# Designing a nanobody against an Actinomycetes DEAD/DEAH box helicase

Target helicase sequence, possibly a single domain: MVLAAADPANAYGAALPWPEPPEGAGHKPGRKAGSLVVLVDGDLTLYMERGGKTLLAWPTDPEDPSLRAAAEALANAARAGALGTVTVERTNGVSALTSPLGRALESAGFNATPRGLRLRA

Starting nanobody, numbered sequentially along the chain: EVQLVESGGGQVETGGSLRLSCQASGSISSLNSMAWFRQRPGKEREFVATIWMSDGYPTYGSSVKGRFTISRDNAKSTVYLQMNSLKPEDTAVYYCYALRGNRESWGQGTQVTVSS

The two are predicted to dock like this:
Amino acid sequence: MVLAAADPANAYGAALPWPEPPEGAGHKPGRKAGSLVVLVDGDLTLYMERGGKTLLAWPTDPEDPSLRAAAEALANAARAGALGTVTVERTNGVSALTSPLGRALESAGFNATPRGLRLRA
Amino acid sequence: EVQLVESGGGQVETGGSLRLSCQASGSISSLNSMAWFRQRPGKEREFVATIWMSDGYPTYGSSVKGRFTISRDNAKSTVYLQMNSLKPEDTAVYYCYALRGNRESWGQGTQVTVSS
């Protein structure tokens, strides 16, 4: 489920605390305009900054079903035109292209470019 | 913590081939991925290719797909970049990269120069 970070249906940063961001990420989640969350079975799985270039991903295992489900949800939202053109460049402070999330995004239909992973509607 | 040493750079004519090597300290099978990036003159560092260590799955940047091949030899703790059909635009410093958990490691770079 892809939601605006400020959506009343998102409990994180309201009724629930944000989970600690992964070490080295360089930014924190927040209920900011233009930011999104991806929830899998109610659990915060991804946080996307405004613009879609920089993400936090809490699962770190590329075989984690929640990571794959979250990548597919983002791809579906992008295909539906809900996100516009998204190029994911960094995840948890490292290159998305070499990260577990990047592999999941590629499997969900994102394509590798010199700058990051991209999917056009 | 992962130390990376590139080799195989040099000068080659347009249409030629080179193979870059990157030897890692310790076993590469425990890494998430290894990759090649490059920095062309006056440009920012850009992605070239990744190989995922769990199954050897490769991903290529659009500018090199079909011309470059990334591969590995786990027994030698080494990753290779076979570069074919080289163009002057491929002239760059090529950097080996490794990801272990959330820690990136970079090599010192090896110069590739493609003359017209």
């Amino acid at each position: 489920m892809v939601l605006a970070a400020a959506d009343p249906a998102n409990a994180y940063g309201a009724a629930l605390p944000w989970p600690e961001p992964p070490e080295g990420a360089g930014h924190k989640p927040g209920r900011k305009a233009g930011s999104l969350v991806v929830l899998v079975d109610g659990d915060l799985t991804l946080y996307m900054e405004r613009g879609g270039k920089t993400l936090l991903a809490w699962p770190t295992d590329p075989e984690d079903p929640s990571l794959r489900a979250a990548a597919e949800a983002l791809a579906n939202a992008a295909r539906a035109g809900a996100l516009g053109t998204v190029t994911v460049e960094r995840t948890n402070g490292v290159s998305a292209l070499t990260s577990p999330l990047g592999r999941a995004l590629e499997s969900a239909g994102f394509n590798a470019t010199p700058r990051g992973l991209r999917l056009r509607a | 913590e992962v130390q990376l040493v590139e080799s195989g750079g040099g000068q080659v004519e347009t249409g030629g081939s080179l193979r870059l090597s990157c030897q890692a300290s310790g076993s590469i099978s425990s890494l998430n991925s290894m990759a090649w990036f490059r920095q062309r003159p006056g440009k920012e560092r850009e992605f070239v290719a990744t190989i995922w260590m769990s199954d050897g799955y490769p991903t290529y940047g659009s500018s090199v797909k079909g011309r470059f091949t990334i591969s590995r030899d786990n027994a030698k703790s080494t990753v290779y970049l076979q570069m074919n059909s080289l163009k002057p635009e491929d002239t760059a410093v090529y950097y080996c990269y490794a990801l272990r958990g959330n820690r990136e490691s970079w090599g010192q770079g090896t110069q590739v120069t493609v003359s017209s």

All structures and effects on binding described here are computed predictions, presumably reasonable guesses, and none has been measured.

## p.Asn32Ser and p.Tyr97Phe

What happens when the binder's Asn32 becomes serine and its Tyr97 becomes phenylalanine? Asn32, in CDR1, only grazes target Pro100, while Tyr97, in CDR3, packs against target Thr98 and hydrogen-bonds to it.

The design ranks far worse than the starting nanobody, which remains the incumbent. Ser32 has no consistent contact, and Phe97 keeps the packing but lacks the hydroxyl for the hydrogen bond. These small differences do not readily explain so large a drop.

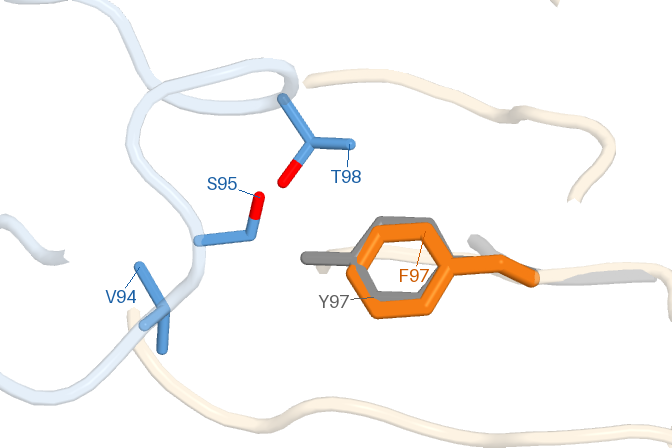
The p.Tyr97Phe change beside target Val94, Ser95 and Thr98, with the old side chain gray, the new one orange and target residues blue. Only one of the repeated predictions is pictured each time, with dashes for its possible hydrogen bonds; a bond that most other predictions lack is treated as absent in the text.

## p.Thr50Ser, p.Asp55Gly and p.Glu104Leu

How does the binder respond to serine at 50, glycine at 55 and leucine at 104? In CDR2, Thr50 rests on target Thr98 and Asp55 forms a salt bridge with target Arg103. In CDR3, Glu104 pairs with target Arg90, lies against Val94 and hydrogen-bonds to the Ser95 backbone.

This design is expected to be a much weaker binder, and no reliable pose emerges. Removing the acidic partners of the target's arginines is a plausible cause, though no change is tested alone.

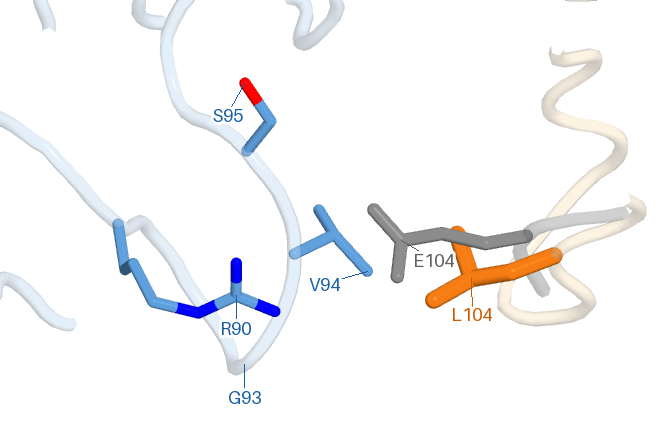
The p.Glu104Leu change, laid onto the earlier design's pose, near target Arg90, Val94 and Ser95.

## p.Ser54Phe

What does phenylalanine do in place of the binder's Ser54, a CDR2 residue that just brushes target Arg103?

The design ranks better and becomes the incumbent. Phe54 packs against target Pro62, Glu63 and Arg103, while binder Trp52 loses contact with target Pro100. The larger side chain probably helps by reaching a loop that serine cannot, where a ring can rest on proline and on the carbon stems of charged residues.

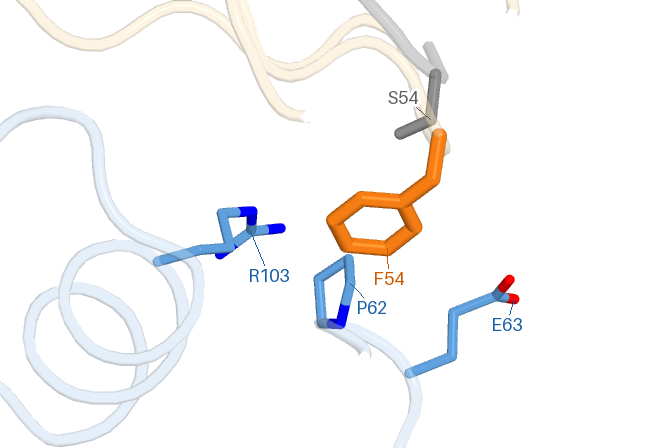
The p.Ser54Phe change with target Pro62, Glu63 and Arg103.

## p.Ser33Asp and p.Asn102Glu

What follows from making the binder's Ser33 and Asn102 acidic? Ser33, in CDR1, hydrogen-bonds to the backbone of target Thr98, and Asn102, in CDR3, to that of target Glu23.

A much weaker binder is expected, with no dependable placement on the target. Serine and asparagine can donate hydrogen bonds to backbone carbonyls, whereas carboxylates normally cannot. Glu102 might also be repelled by target Glu23.

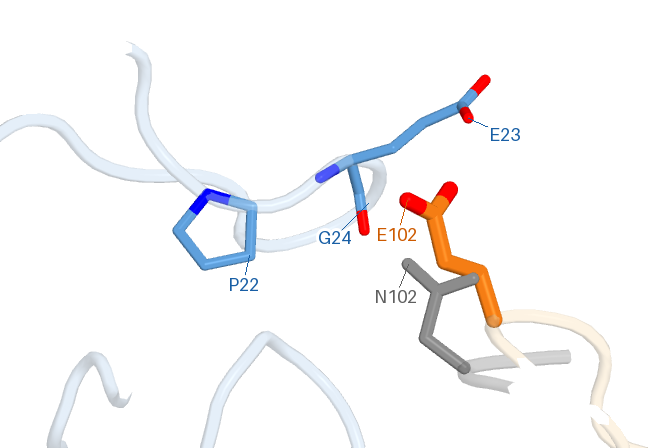
The p.Asn102Glu change, superimposed on the earlier design's pose, near target Pro22, Glu23 and Gly24.

## p.Asn32Val and p.Phe54Arg

How do valine at 32 and arginine at 54 compare with the incumbent's residues? Its Asn32 lies against target Pro100, and its Phe54 against target Pro62, Glu63 and Arg103.

The two designs rank about level, so the incumbent stays. Val32 keeps the Pro100 contact, Arg54 forms salt bridges with target Asp61 and Glu63, and binder Trp52 picks up target Pro62 and Pro100. Charge pairing with this acidic loop may make up for the lost ring.

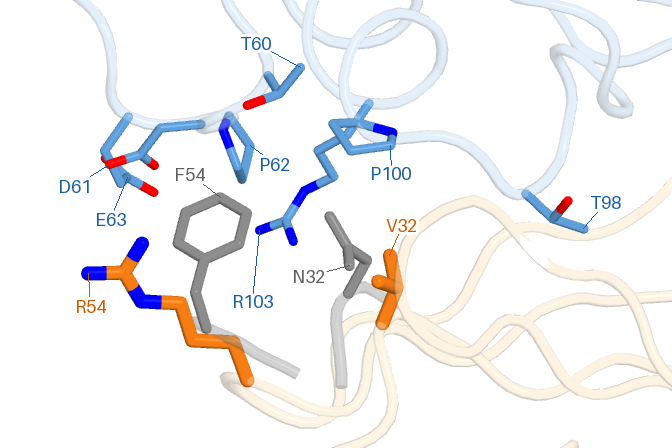
The p.Phe54Arg and p.Asn32Val changes among target Asp61, Pro62, Glu63, Pro100 and Arg103.

## p.Thr50Pro and p.Asn102Lys

What if the binder carries proline at 50 and lysine at 102? In the incumbent, Thr50 packs on target Thr98 and hydrogen-bonds to the Leu97 backbone, while Asn102 bonds to the target's Glu23 backbone.

The design ranks far worse, and its pose is uncertain. Proline has neither a hydroxyl nor a backbone NH, so it could both lose the bond and disturb the nanobody's strand. Lysine's share of the drop is unknown.

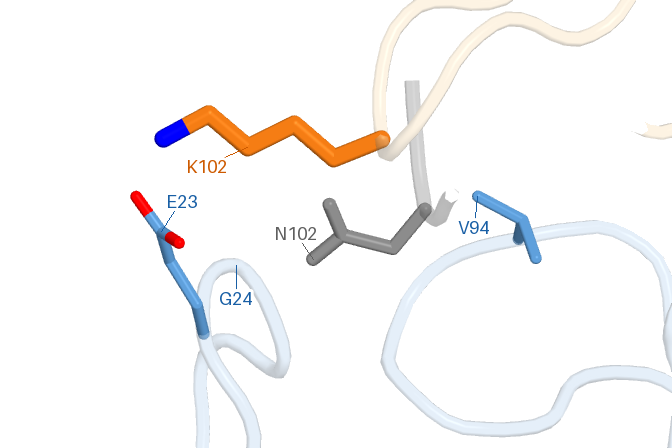
The p.Asn102Lys change near target Glu23, Gly24 and Val94.

## p.Thr50Ala and p.Leu99Ile

How does the binder fare with alanine at 50 and isoleucine at 99? Thr50 contacts target Leu97 and Thr98, and Leu99, in CDR3, sits against target Val94.

It is expected to be a far weaker binder than the incumbent, and no convincing complex is predicted. Alanine gives up threonine's hydroxyl and some bulk, while isoleucine branches closer to the backbone than leucine. Either could spoil a close fit.

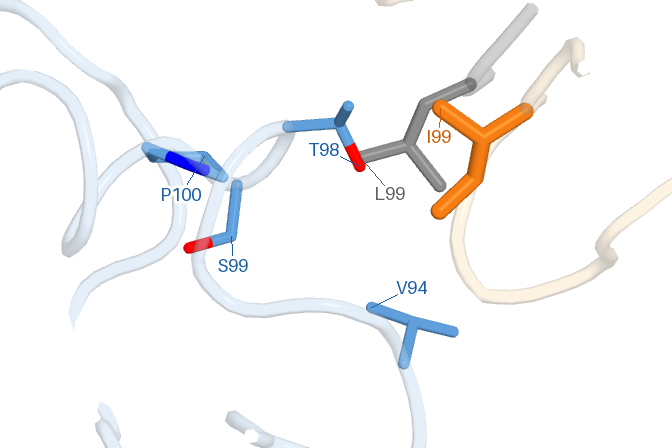
The p.Leu99Ile change beside target Val94, Thr98, Ser99 and Pro100.

## p.Asn102Tyr

What is the effect of tyrosine alone replacing the binder's Asn102, which hydrogen-bonds to the backbone of target Glu23?

The ranking is essentially unchanged, and the incumbent is kept. Tyr102 packs against target Thr60, Asn92, Val94 and Pro100 and hydrogen-bonds to Asn92. These contacts seem to compensate for the Glu23 bond, so touching more of the target need not bring a gain.

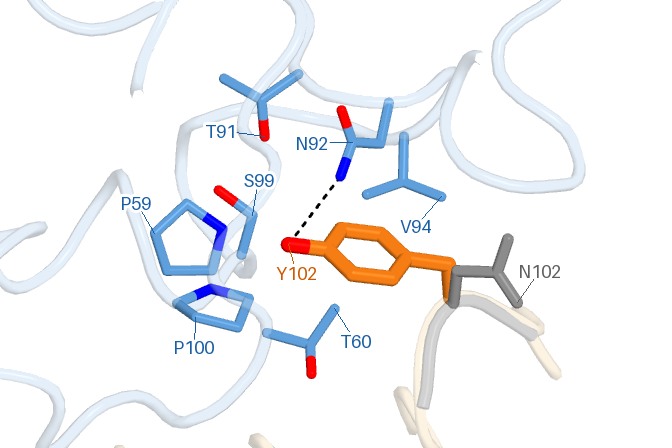
The p.Asn102Tyr change with target Thr60, Asn92, Val94 and Pro100.

## p.Ser33Gly, p.Tyr97Val and p.Leu99Arg

What comes of glycine at 33, valine at 97 and arginine at 99? The binder's Ser33 and Tyr97 both hydrogen-bond to target Thr98, Tyr97 also packs on it, and Leu99 covers target Val94.

This combination ranks far worse. Gly33 scarcely reaches Thr98, Val97 has no stable contact, and the binder's framework Phe37 loses Thr98 too. Arg99 hydrogen-bonds to target Thr91 and the Ser95 backbone and lies along Val94, Thr98 and Ser99, while binder Trp52 gains a bond to target Glu106. The additions apparently cannot offset the loosened enclosure of Thr98.

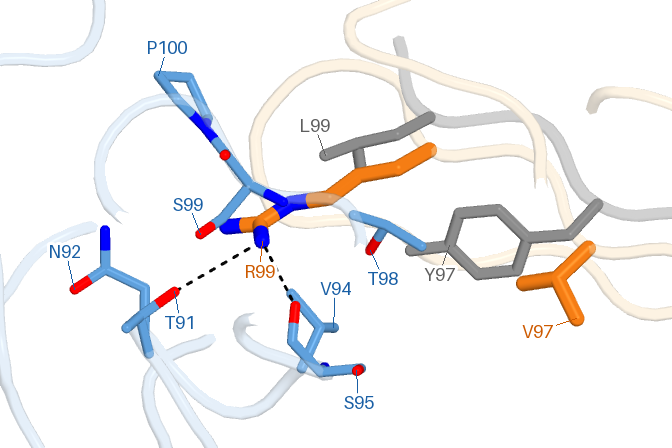
The p.Leu99Arg and p.Tyr97Val changes near target Thr91, Val94, Ser95, Thr98 and Ser99.

## p.Ala35Leu, p.Tyr57Trp and p.Tyr97Thr

What results from leucine at 35, tryptophan at 57 and threonine at 97? The binder's Ala35, in CDR1, lightly touches target Thr98, and Tyr97 packs on and bonds to it. Tyr57, in CDR2, lies on target Arg103 and Glu106.

The prediction is a much weaker binder with no trustworthy pose. The larger side chains may crowd the interface, and Thr97 may leave a gap, but their effects cannot be separated.

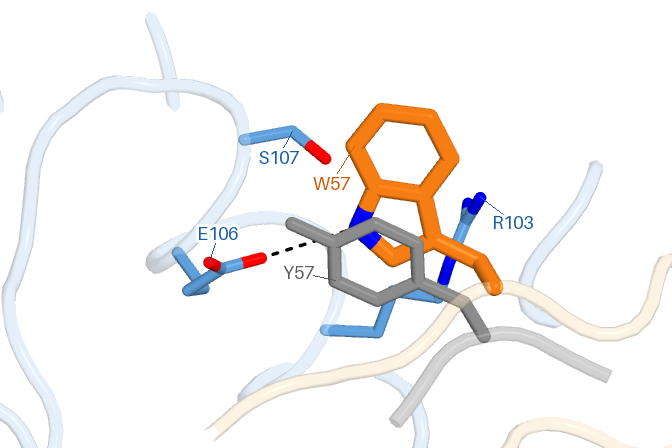
The p.Tyr57Trp change beside target Arg103, Glu106 and Ser107.

## p.Asp55Ser and p.Tyr57Gln

How do serine at 55 and glutamine at 57 suit the target's helix? The binder's Asp55 forms a salt bridge with target Arg103, and Tyr57 packs on Arg103 and Glu106.

The design ranks far below the incumbent. Ser55 makes no lasting contact, Gln57 only skims Arg103, and binder Phe54 comes away from target Pro62 and Arg103. Losing both the charge partner and the ring beside Arg103 probably unsettles CDR2 as a whole.

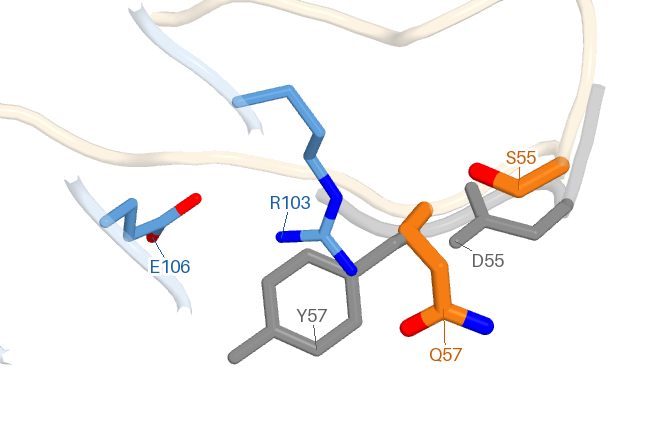
The p.Tyr57Gln and p.Asp55Ser changes with target Arg103 and Glu106.

## p.Trp52Phe and p.Tyr57His

What happens with phenylalanine at 52 and histidine at 57? In the incumbent's CDR2, Trp52 packs on target Arg103, and Tyr57 on Arg103 and Glu106.

This design is expected to be a stronger binder and takes over as the incumbent. Phe52 touches target Thr98 as well as Arg103. His57 stays on Arg103 and hydrogen-bonds to Glu106, although binder Thr50 loses its bond to the target's Leu97 backbone. Smaller rings may fit better while still offering arginine a flat face, but neither change can be credited alone.

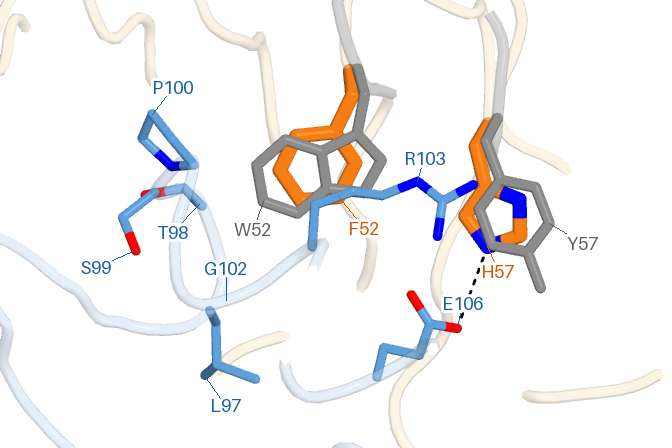
The p.Trp52Phe and p.Tyr57His changes near target Thr98, Arg103 and Glu106.

## p.Phe54Arg and p.Asn102Leu

How does arginine at 54 perform alongside leucine at 102? The binder's Phe54 covers target Pro62, Glu63 and Arg103. Asn102 now hydrogen-bonds to the target backbone at Glu23 and Asn92 and packs on Asn92 and Val94.

The pair ranks worse and is dropped. Arg54 packs and forms a salt bridge with Glu63, Leu102 touches target Pro22, Asn92 and Val94, and binder Asn32 gains contacts with the target's Thr98 backbone and Pro100. Since Arg54 was tolerated earlier, leucine's inability to hydrogen-bond is a reasonable suspect, though the surrounding residues also differ.

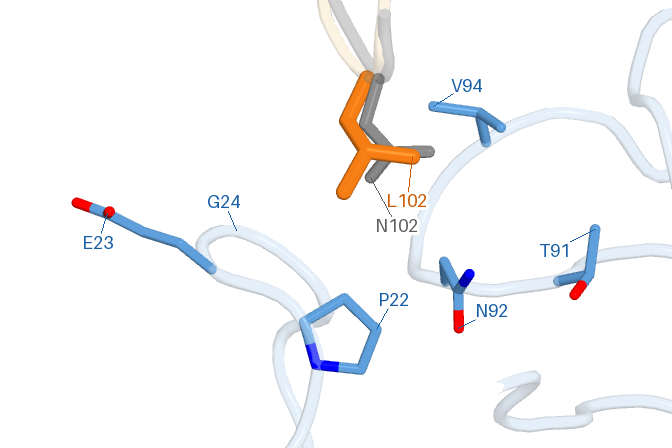
The p.Asn102Leu change with target Pro22, Glu23, Asn92 and Val94.

## p.Phe54Tyr and p.Tyr97Leu

What do tyrosine at 54 and leucine at 97 bring? The binder's Phe54 rests on target Pro62, Glu63 and Arg103, while Tyr97 packs on and hydrogen-bonds to target Thr98.

Predicted binding is about the same, and the incumbent stands. Tyr54 keeps Pro62 and Glu63, Leu97 packs on Thr98, and binder Thr50 adds packing there. The hydrogen bond from position 97 therefore looks dispensable, at least in this setting.

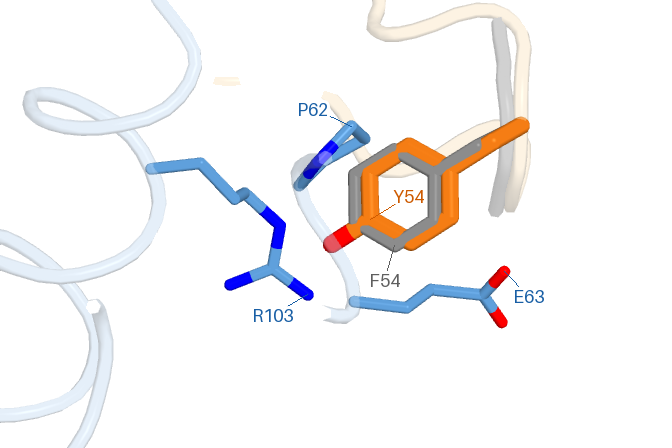
The p.Phe54Tyr change beside target Pro62, Glu63 and Arg103.

## p.Phe52Leu

What if leucine alone replaces the binder's Phe52, which packs on target Thr98 and Arg103?

The design is expected to be a much weaker binder. Leu52 touches target Pro100 and Arg103, and binder Asn32 and Thr50 gain contacts nearby. Farther away, the framework loosens: binder Glu44 loses a salt bridge with target Arg115, and binder Phe47 loses its packing and backbone hydrogen bond with target Pro114. An aromatic ring at 52 seems to help seat the whole nanobody.

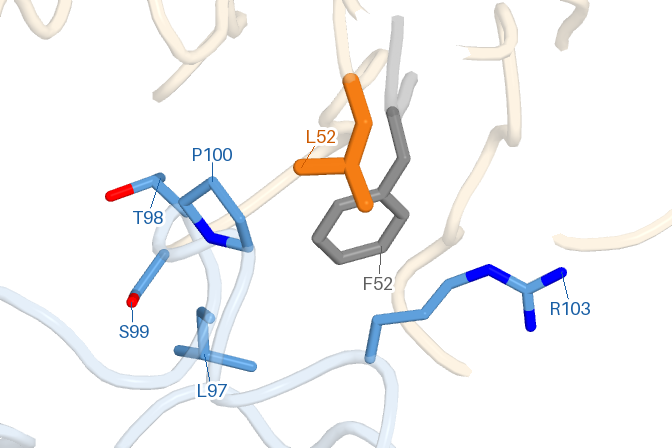
The p.Phe52Leu change among target Thr98, Pro100 and Arg103.

## p.Asn32Leu, p.Pro58Thr and p.Tyr97Leu

How does the binder do with leucine at 32 and 97 and threonine at 58? Asn32 grazes target Thr60 and Pro100, Pro58 in CDR2 grazes target Glu106, and Tyr97 packs on and bonds to target Thr98.

The design ranks better, and all three changes enter the incumbent. Leu32 packs against target Pro62 and Pro100, Thr58 has no regular contact, and Leu97 only brushes Thr98. Binder Ser33 and Thr50 gain packing on Thr98, and Thr50 regains its bond to the target's Leu97 backbone. A nonpolar side chain bridging the prolines is a likely contributor, though it is not tested alone.

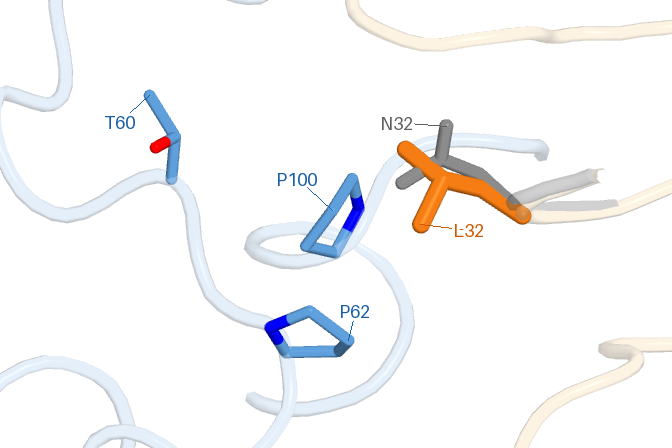
The p.Asn32Leu change with target Thr60, Pro62 and Pro100.

## p.Phe52Trp, p.Phe54Ser and p.Leu99Arg

What happens when the binder's positions 52 and 54 return to tryptophan and serine, and 99 becomes arginine? Phe52 touches target Thr98 and Arg103, Phe54 touches Pro62, Glu63 and Arg103, and Leu99 touches Val94.

A weaker binder is expected, so the incumbent holds. Trp52 packs on target Thr98, Ser99 and Arg103, Arg99 hydrogen-bonds to Thr98 and Ser99, and binder Ser62 gains a backbone bond with target Ala112. However, Ser54 has no persistent contact, binder Ser33 stops packing on Thr98, and binder Glu104 loses its salt bridge with target Arg90. Giving up Phe54, which helped on its own, probably explains part of the decline.

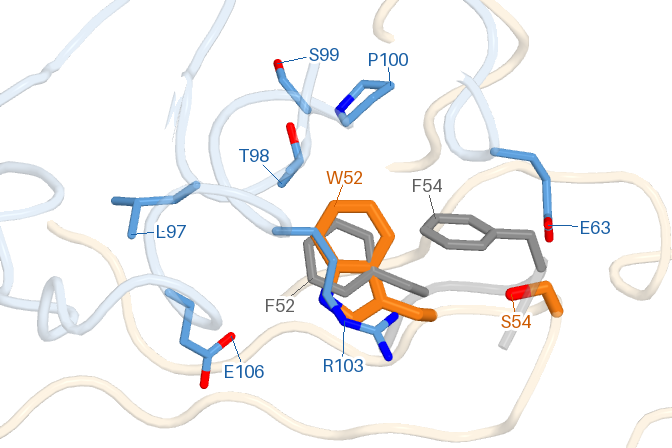
The p.Phe52Trp and p.Phe54Ser changes near target Glu63, Thr98, Ser99 and Arg103.

## What this target wants from a binder

The best design carries p.Asn32Leu, p.Trp52Phe, p.Ser54Phe, p.Tyr57His, p.Pro58Thr and p.Tyr97Leu. It ranks far better than the start, with a confidently predicted interface.

Its sequence is: EVQLVESGGGQVETGGSLRLSCQASGSISSLLSMAWFRQRPGKEREFVATIFMFDGHTTYGSSVKGRFTISRDNAKSTVYLQMNSLKPEDTAVYYCLALRGNRESWGQGTQVTVSS

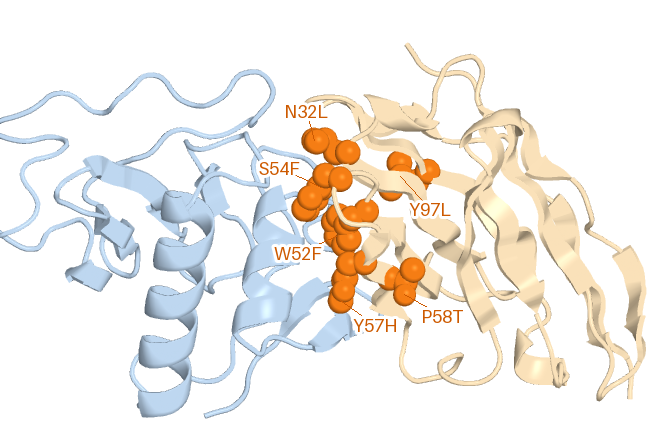
The whole final complex, with the target pale blue, the binder pale orange and side chains that differ from the start as orange spheres.

The predictions favor a close fit around target Thr98, supplied by binder Ser33, Phe37, Thr50 and Phe52, with small hydroxyl side chains at 33 and 50 bonding to the target backbone. At binder position 97, tyrosine or leucine serves.

On the target's helix, they favor an aromatic ring at binder position 52, an acid at 55 for Arg103, and histidine at 57, which joins Thr59 in bonding to Glu106. The target's Pro62 loop suits a large side chain at 54, with phenylalanine the best supported, and probably leucine at 32, which also reaches Pro100.

In CDR3, the favored pattern is Leu99 on target Val94, Glu104 paired with target Arg90, and a side chain able to donate hydrogen bonds at 102, either asparagine or tyrosine. Framework Glu46 and Phe47, never varied, hold target Pro114.

The predictions argue against leucine at 52 and, less certainly because the changes came in groups, against removing the acids at 55 and 104, adding acids at 33 and 102, or replacing Thr50.